Student: The site on linear gramicidin dehydrogenase LgrE mixes greasy side chains with charged ones and exposed backbone. How does a small helical binder cover the nonpolar parts without leaving polar groups short of partners?

The target is: MQSIEPTVLVCLPFAGAGASFFRKWQPLAADGLRIAAVQLPGREERFLDETHTDASSAMDEAWAWLEPQLDGAERIVVFGHSLGAVLAYELAHRIGDLGGLPVERLVVSGSAGPWKPRARRATGLSDEQFLTRVQGFAGYTHQAMQDEEMLELLVPLLRADVEMHENYRPSYQDPLNAPITALRGADDDLVSAMECAQWVEATTGGFVSTELPGGHMYLTESAGDVLRIVTEALLEGPVTAR

The starting minibinder is: SSLAMRALEYYEKNKDFLRELLEILREAGMEFEYEGVSAAIDYFEEQEGKELDEDDEDAHAALAAILGALRQMAGRNL

Predicted structure:
């Protein structure tokens, strides 16, 4: 059994995802690693809460929720994929600025660096055009769109998350002191290795990049591998390059 | 009508689609979403034809699972 000092792994959602995605990772985590999955409004038990369209306001709210969750932690790691990567960056700064314990490591996944402007591909479109633009698989959302009441429930959260990501601008001018690990799927055709490496500019504490098998959404199949990378980084210390 | 009743009515109207969605999720390897939609279908099947309380937490959770799966299918490249 591999054991670590009491560590909180703070997980930020990608577009449309709820906290349950990451809560399901807990059984795979090493002893001593507790997952604190951030639940943004508009999803799961927060289904009726008003959504955010701005990363800064969303992460102010997330910090207020997170602060008491950190009681007893000796180390803090922050993880985010895609939209979640820039949210994790924003939250990591807040933890370092406002908390009693520094961030041990920021782990970003499937994301270009925080200062790269995102293309505005879907922001501002009608509901029907929006779903067509963001759709990764044809057919399914088309049938669901036949129910106008369901569209009123389906689209707003996804639009808020996409708008938050496409309009993202960092709240902070300074890089983190925490080291950054940047992950991507080896076959990710949305975020290149070069783009993911841009995260080196966001830290003065060291930078490591690595790949796992799979595409942009590799983490749906590789939770154990992500958690192993986090645990190995903690056992080897915050500045070890690979 | 309440959100819980709208969700049940959506299930009743679209259950063939939701079962098709399960197969699509399975084939795509989206196990988390599959489990959520499967549980949602089971719940609403038990409630078919009934009146639900406005604050039915299980109905809200089931609806959230369906919406979450649809969003992930719609935004898989995000």
């Amino acid at each position: 059994m591999q054991s670590i000092e009491p560590t909180v792994l703070v997980c930020l959602p990608f577009a449309g995802a709820g906290a349950s995605f990451f809560r399901k990772w807990q059984p795979l985590a090493a002893d001593g690693l507790r997952i604190a999955a951030v639940q943004l409004p508009g999803r799961e038990e927060r289904f009726l809460d008003e959504t955010h369209t701005d990363a800064s306001s969303a992460m102010d709210e997330a910090w207020a929720w997170l602060e008491p969750q950190l009681d007893g932690a000796e180390r803090i790691v922050v993880f985010g994929h895609s939209l979640g990567a820039v949210l994790a960056y924003e939250l990591a700064h807040r933890i370092g600025d406002l908390g009693g314990l520094p961030v041990e490591r920021l782990v970003v996944s499937g994301s270009a660096g925080p200062w790269k402007p995102r293309a505005r591909r879907a922001t501002g479109l009608s509901d029907e055009q929006f779903l067509t633009r963001v759709q990764g698989f044809a057919g399914y959302t088309h049938q669901a769109m036949q129910d106008e009441e369901m569209l009123e429930l389906l689209v707003p959260l996804l639009r808020a998350d996409v708008e938050m990501h496409e309009n993202y601008r960092p709240s902070y001018q300074d890089p983190l002191n925490a080291p950054i690990t940047a992950l991507r799927g080896a076959d990710d055709d949305l975020v290149s290795a070069m783009e993911c490496a841009q995260w080196v500019e966001a830290t003065t504490g060291g930078f490591v990049s690595t790949e796992l098998p799979g595409g942009h959404m590799y983490l749906t199949e590789s939770a154990g591998d992500v958690l192993r990378i986090v645990t190995e980084a903690l056992l080897e210390g915050p500045v070890t390059a690979r | 009508s309440s959100l819980a009743m709208r969700a049940l009515e959506y299930y009743e109207k679209n259950k063939d689609f939701l079962r098709e969605l399960l197969e699509i999720l399975r084939e795509a390897g989206m196990e988390f979403e599959y489990e959520g939609v499967s549980a949602a279908i089971d719940y609403f099947e038990e409630q078919e034809g009934k009146e639900l309380d406005e604050d039915d937490e299980d109905a809200h959770a089931a609806l959230a699972a369906i919406l979450g799966a649809l969003r992930q299918m719609a935004g898989r490249n995000l």

Tutor: We can compare each step with the parent sequence, meaning the best design up to that point. Every structure and outcome here reflects a computed view of the interface, and none is a laboratory measurement.

Student: Would A74M, in the binder's third helix, help or hurt the interaction?

Tutor: Help, by prediction, so it enters the parent sequence. Alanine makes a backbone hydrogen bond to target Q135, whereas methionine lies against target Q135, M145 and L154. Its long, flexible side chain probably reaches nonpolar surface that a methyl group cannot.

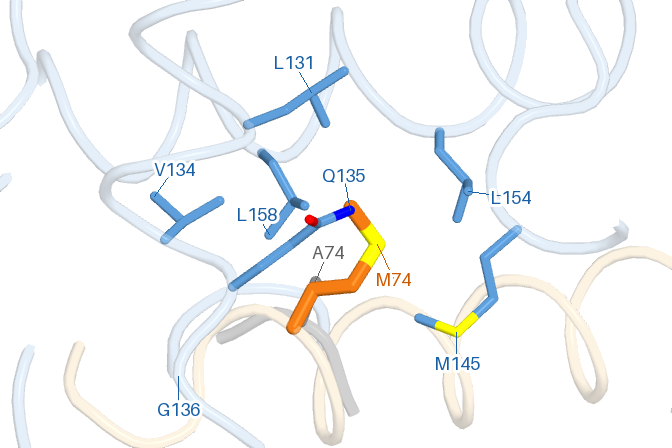
A74M near target Q135, M145 and L154, with the old side chain gray, the new one orange and target residues blue. Throughout, dashed lines are the polar contacts of just the one model drawn; the discussion ignores those that don't recur across predictions.

Student: Does R71H, on the same helix, make this a weaker binder?

Tutor: No, a stronger one in the model, and it is kept. Both residues sit against target G16, L154, L157 and L158. Arginine hydrogen bonds to the backbone of target L153 and L154, and histidine retains the L154 bond. A compact, largely neutral ring may suit these leucines better than a full charge.

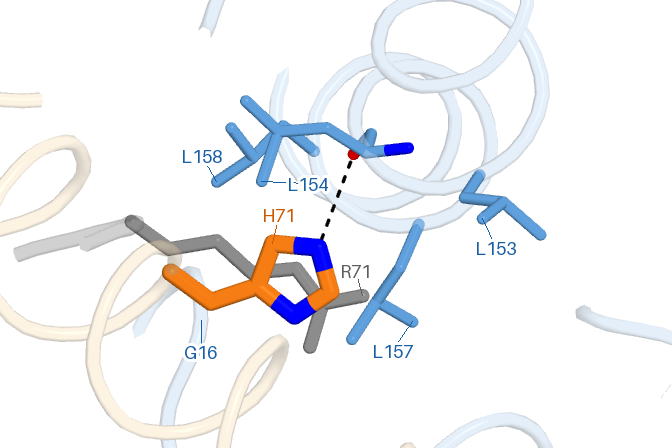
R71H among target G16, L153, L154, L157 and L158.

Student: If H71M were the only difference from the parent sequence, would binding remain the same?

Tutor: No, it is predicted to fall sharply, so histidine stays. Methionine touches the same target residues, but the hydrogen bond to the L154 backbone disappears. That suggests filling this space is not enough.

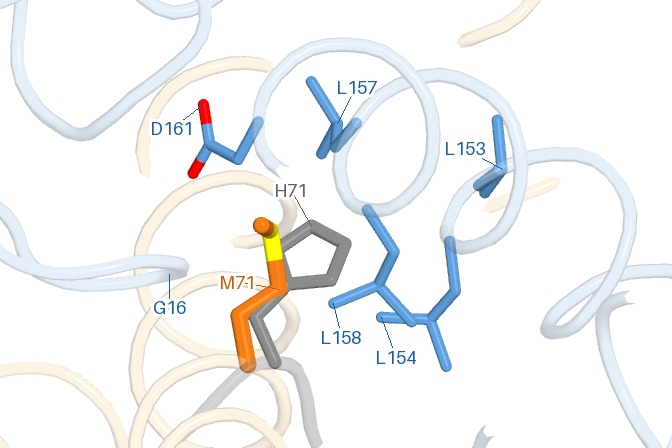
H71M beside target G16, L154, L157 and L158.

Student: Would A64T together with H71L help or hurt?

Tutor: Hurt badly, the prediction says, and both are dropped. Binder position 64, also on the third helix, shifts its contact from target F47 to E44. Leucine at 71 preserves the packing but, like methionine, lacks the hydrogen bond. That is a plausible cause, though threonine may contribute.

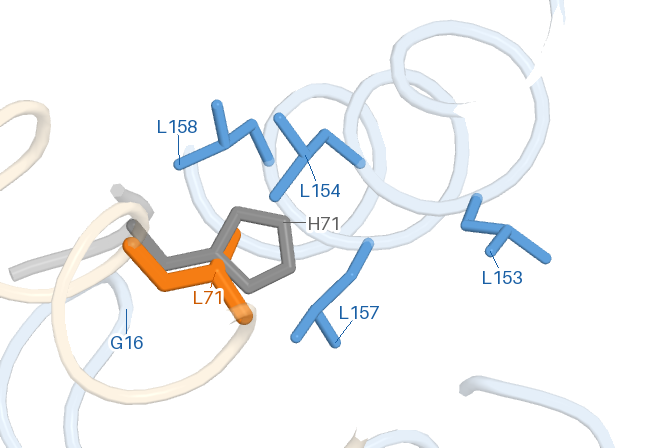
H71L beside target G16, L154, L157 and L158.

Student: Do L67Y and M73I, both in the third helix, weaken the binder?

Tutor: Yes, modelled binding is far weaker, and neither is kept. Tyrosine retains leucine's contacts with target F47, L153 and L154 and adds M150, while either residue at 73 meets target Y140. A bulky, polar-tipped ring may fit poorly, or branched isoleucine may strain the helix, but the contacts don't settle it.

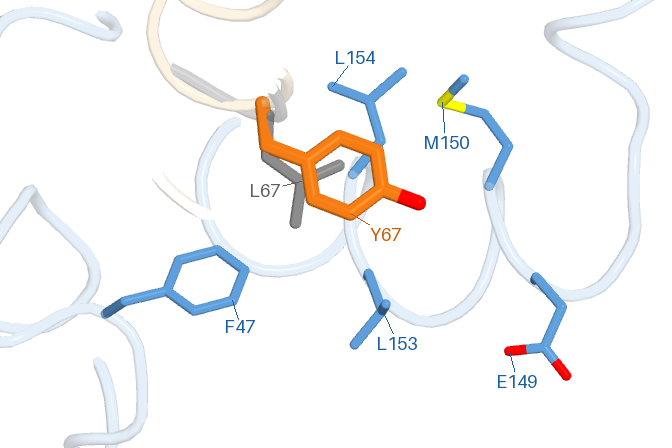
L67Y with target F47, M150, L153 and L154.

Student: If Y10M and F32D were the only differences, would binding stay the same?

Tutor: No, it is expected to increase, and both are carried forward. In the first helix, methionine gives up tyrosine's hydrogen bond to the target A144 backbone, keeps M150 and adds L153. In the second, aspartate trades phenylalanine's contact with target S20 for a salt bridge to target K24. Each looks chemically well matched, but neither can be credited alone.

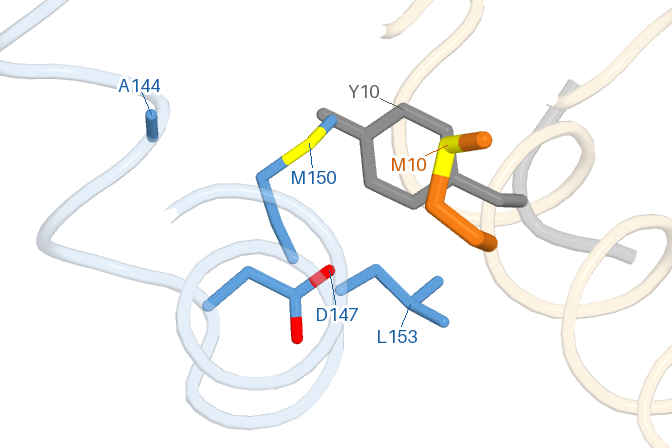
Y10M near target A144, D147, M150 and L153.

Student: Would M30E, in a binder loop, help or hurt?

Tutor: Neither, really, as computed, so the parent sequence stands. Neither residue has a lasting contact with the target. The bridge from binder D32 to target K24 also disappears, which hints that it is not essential.

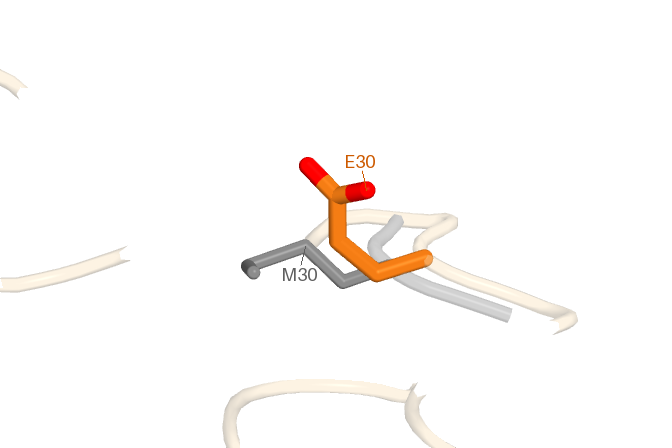
M30E, with no target residue near enough to draw.

Student: Does R76K, late in the third helix, weaken binding?

Tutor: No, predicted binding is about unchanged, and arginine stays. It rests on target M217, while lysine only grazes H216 and M217. That packing seems to matter little, at least when the positive charge is preserved.

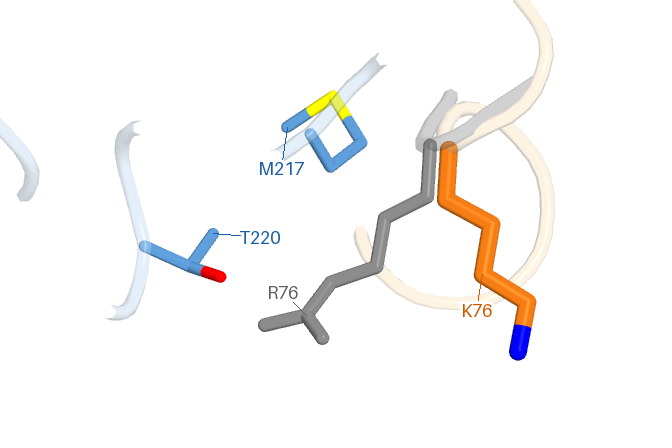
R76K near target M217 and T220.

Student: With only L3F and Q72E changed, would binding remain the same?

Tutor: No, it decreases in the model, and the pair is set aside. In the first helix, phenylalanine settles onto target F47, L48 and L153, which leucine only brushes. In the third, glutamine skims target G16 and A17, and glutamate skims F14, G16 and F21. A charge near those nonpolar groups could be costly, but its effect isn't isolated.

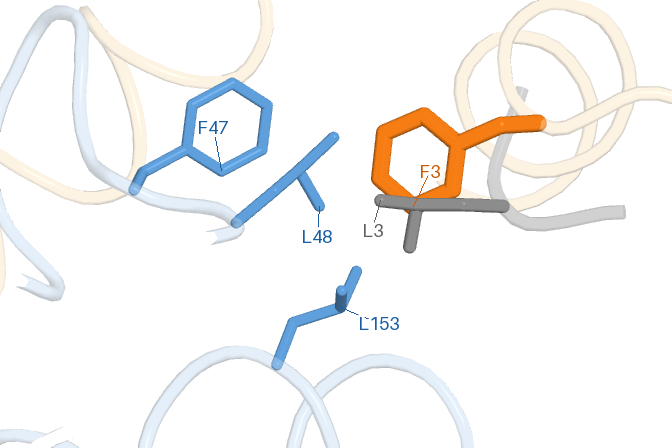
L3F beside target F47, L48 and L153.

Student: Would L3F help or hurt if paired with D58E?

Tutor: The pair is predicted to hurt greatly and is discarded. Here phenylalanine finds no stable target contact, and neither acid at binder position 58, in the third helix, has one. Binder R6 and H60 lose their packing against target E149 and L48, respectively, but the contacts offer no clear explanation for so large a drop.

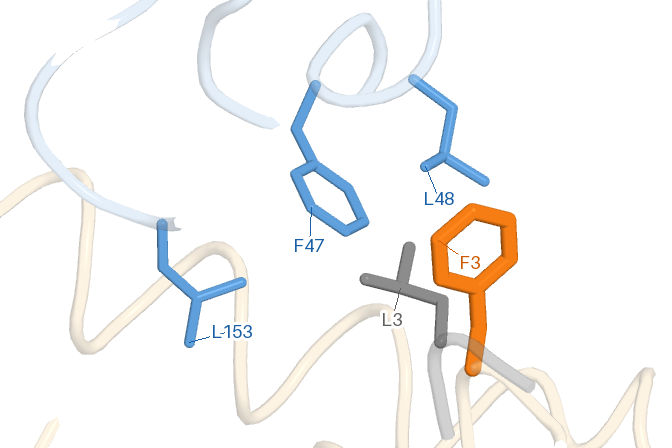
L3F shown with target F47, L48 and L153.

Student: Does A64F make this a weaker binder?

Tutor: Yes, weaker by prediction, so alanine remains. Phenylalanine keeps alanine's contact with target F47 and adds E44, but binder L63 comes off target F47 and binder H60 off target L48. The large ring may disturb its neighbours' fit.

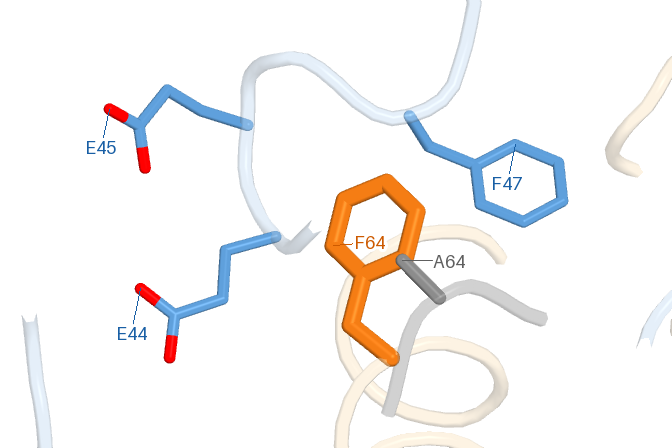
A64F near target E44, E45 and F47.

Student: If A64G were the sole difference, would binding hold steady?

Tutor: No, computed binding drops steeply, and alanine again stays. Glycine hardly reaches target F47, where alanine's methyl group rests. Losing that contact and making the helix more flexible could both contribute.

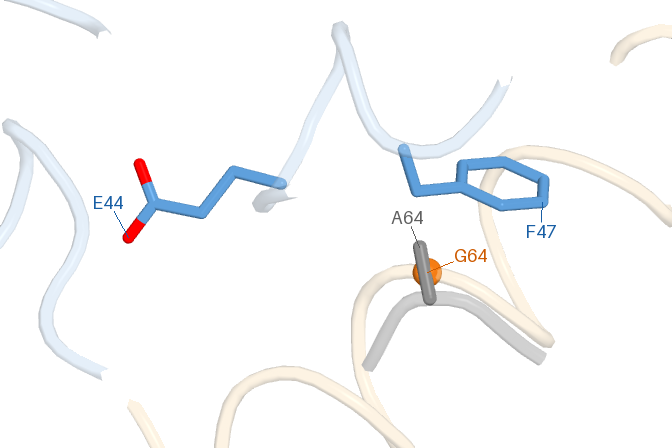
A64G near target E44 and F47.

Student: Would H71R help or hurt in the present parent sequence?

Tutor: Hurt, according to the model, so histidine is retained. Histidine here contacts target G16 and L157 and bonds to the L154 backbone. Arginine adds packing with target L154 and L158 and a bond to the L153 backbone, yet fares worse. Perhaps the extra contacts don't repay the cost of taking its charge out of water.

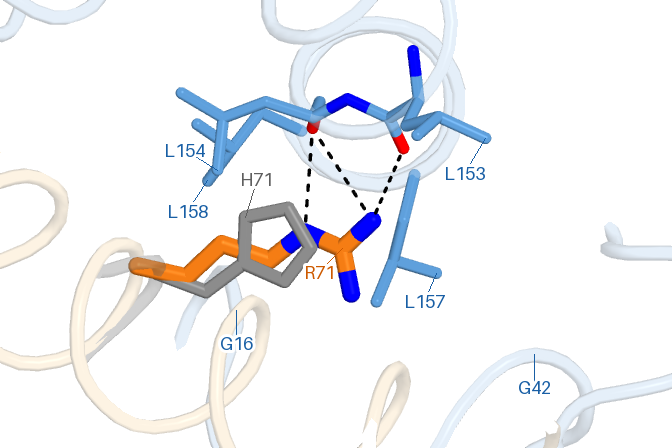
H71R among target G16, L153, L154, L157 and L158.

Student: Does H71F weaken the binder?

Tutor: Yes, it is expected to bind far more weakly and isn't kept. Phenylalanine lies against target G16, L154, L157 and L158, but its ring cannot donate a hydrogen bond to the L154 backbone. Histidine's advantage therefore seems to involve more than being aromatic.

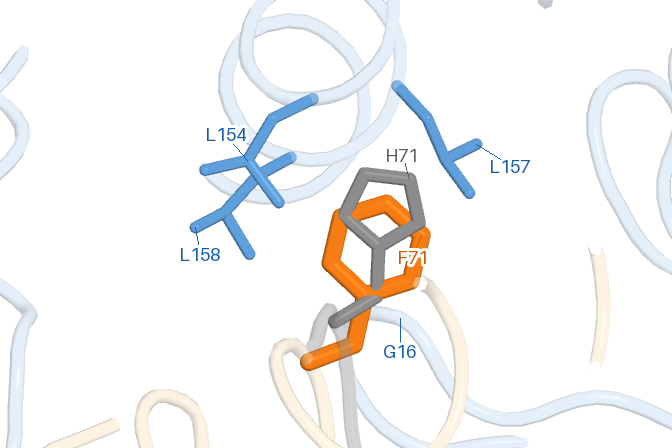
H71F beside target G16, L154, L157 and L158.

Student: If L3F and G75S were the only mutations, would binding remain the same?

Tutor: No, a large decrease is predicted, and both are left behind. Phenylalanine again makes fuller contact than leucine with target F47, L48 and L153. In the third helix, glycine just reaches target A15, whereas serine presses against target F14. There may be little room for a side chain there, though L3F could share the blame.

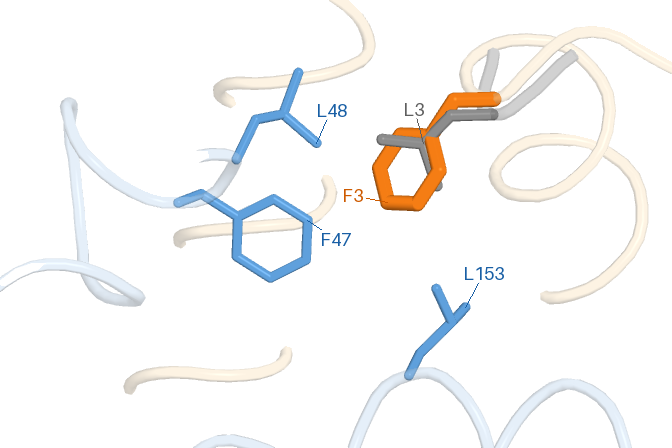
L3F alongside target F47, L48 and L153.

Student: Would N14Y, in the first helix, help or hurt?

Tutor: Neither, really, in the prediction, so asparagine stays. Both residues hydrogen bond to target D147 and touch M150. Tyrosine adds packing against target A144 and D147, while binder R6 loses its salt bridge to target E149. The gains and losses may cancel.

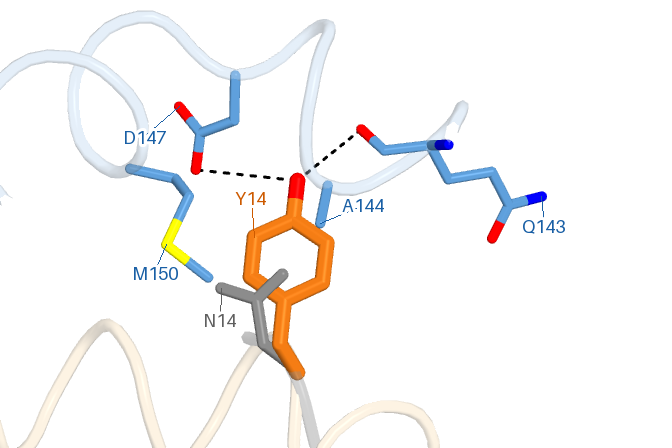
N14Y near target Q143, A144, D147 and M150.

Student: Does L78K, at the binder's tail, make it a weaker binder?

Tutor: Yes, far weaker as modelled, so leucine is kept. It nestles against target A15, V134 and V162, with its backbone hydrogen bonded to target S82. Lysine exchanges all that for a salt bridge to target D189, and binder M74 loses contact with target L131, Q135 and L154. The charge probably draws the tail out of a nonpolar pocket.

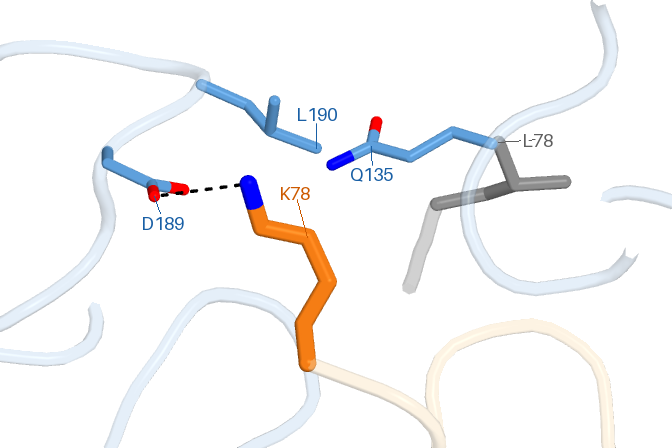
L78K near target Q135, D189 and L190, with the old binder laid onto the new pose.

Student: Which design comes out best overall?

Tutor: The one carrying Y10M, F32D, R71H and A74M. It is predicted to bind far better than the start, with a confidently modelled interface.

Its sequence is: SSLAMRALEMYEKNKDFLRELLEILREAGMEDEYEGVSAAIDYFEEQEGKELDEDDEDAHAALAAILGALHQMMGRNL

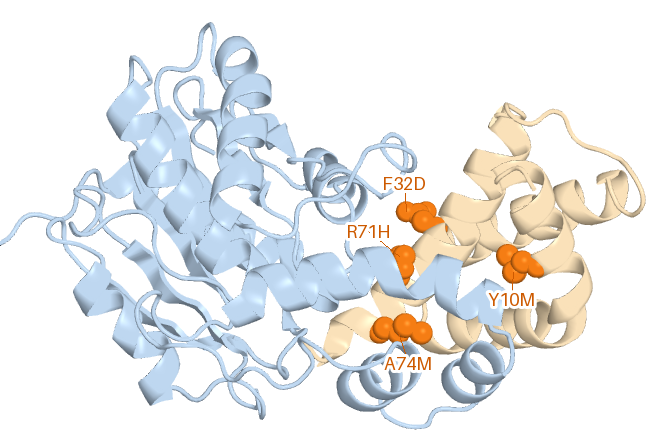
The whole final complex, with the target pale blue, the binder pale orange and the side chains that differ from the start as orange spheres.

Student: So what does this target want from a binder?

Tutor: The predictions favor a mostly nonpolar face on the third helix, with binder L63, L67 and L70 covering the patch formed by target F47, L153 and L154. Methionine at binder 74 reaches target L131, Q135, L154 and L158, and leucine at 78 anchors the tail. Within that face, position 71 does best with histidine, a compact hydrogen bond donor for the target L154 backbone, and position 64 with alanine, small but still able to touch target F47.

Around this core, they favor binder M10 against target M150 and L153 together with binder D32 facing target K24, although these are supported only as a pair. Binder positions 14, 30 and 76 tolerate the mutations tried.

They argue against arginine or a nonpolar side chain at 71, glycine or phenylalanine at 64, and lysine at 78. L67Y with M73I also fares poorly, as does every pair containing L3F, without a single mutation being identified as the cause. Added contacts alone are a poor guide to predicted binding here, where side chain size and polarity appear to count for more.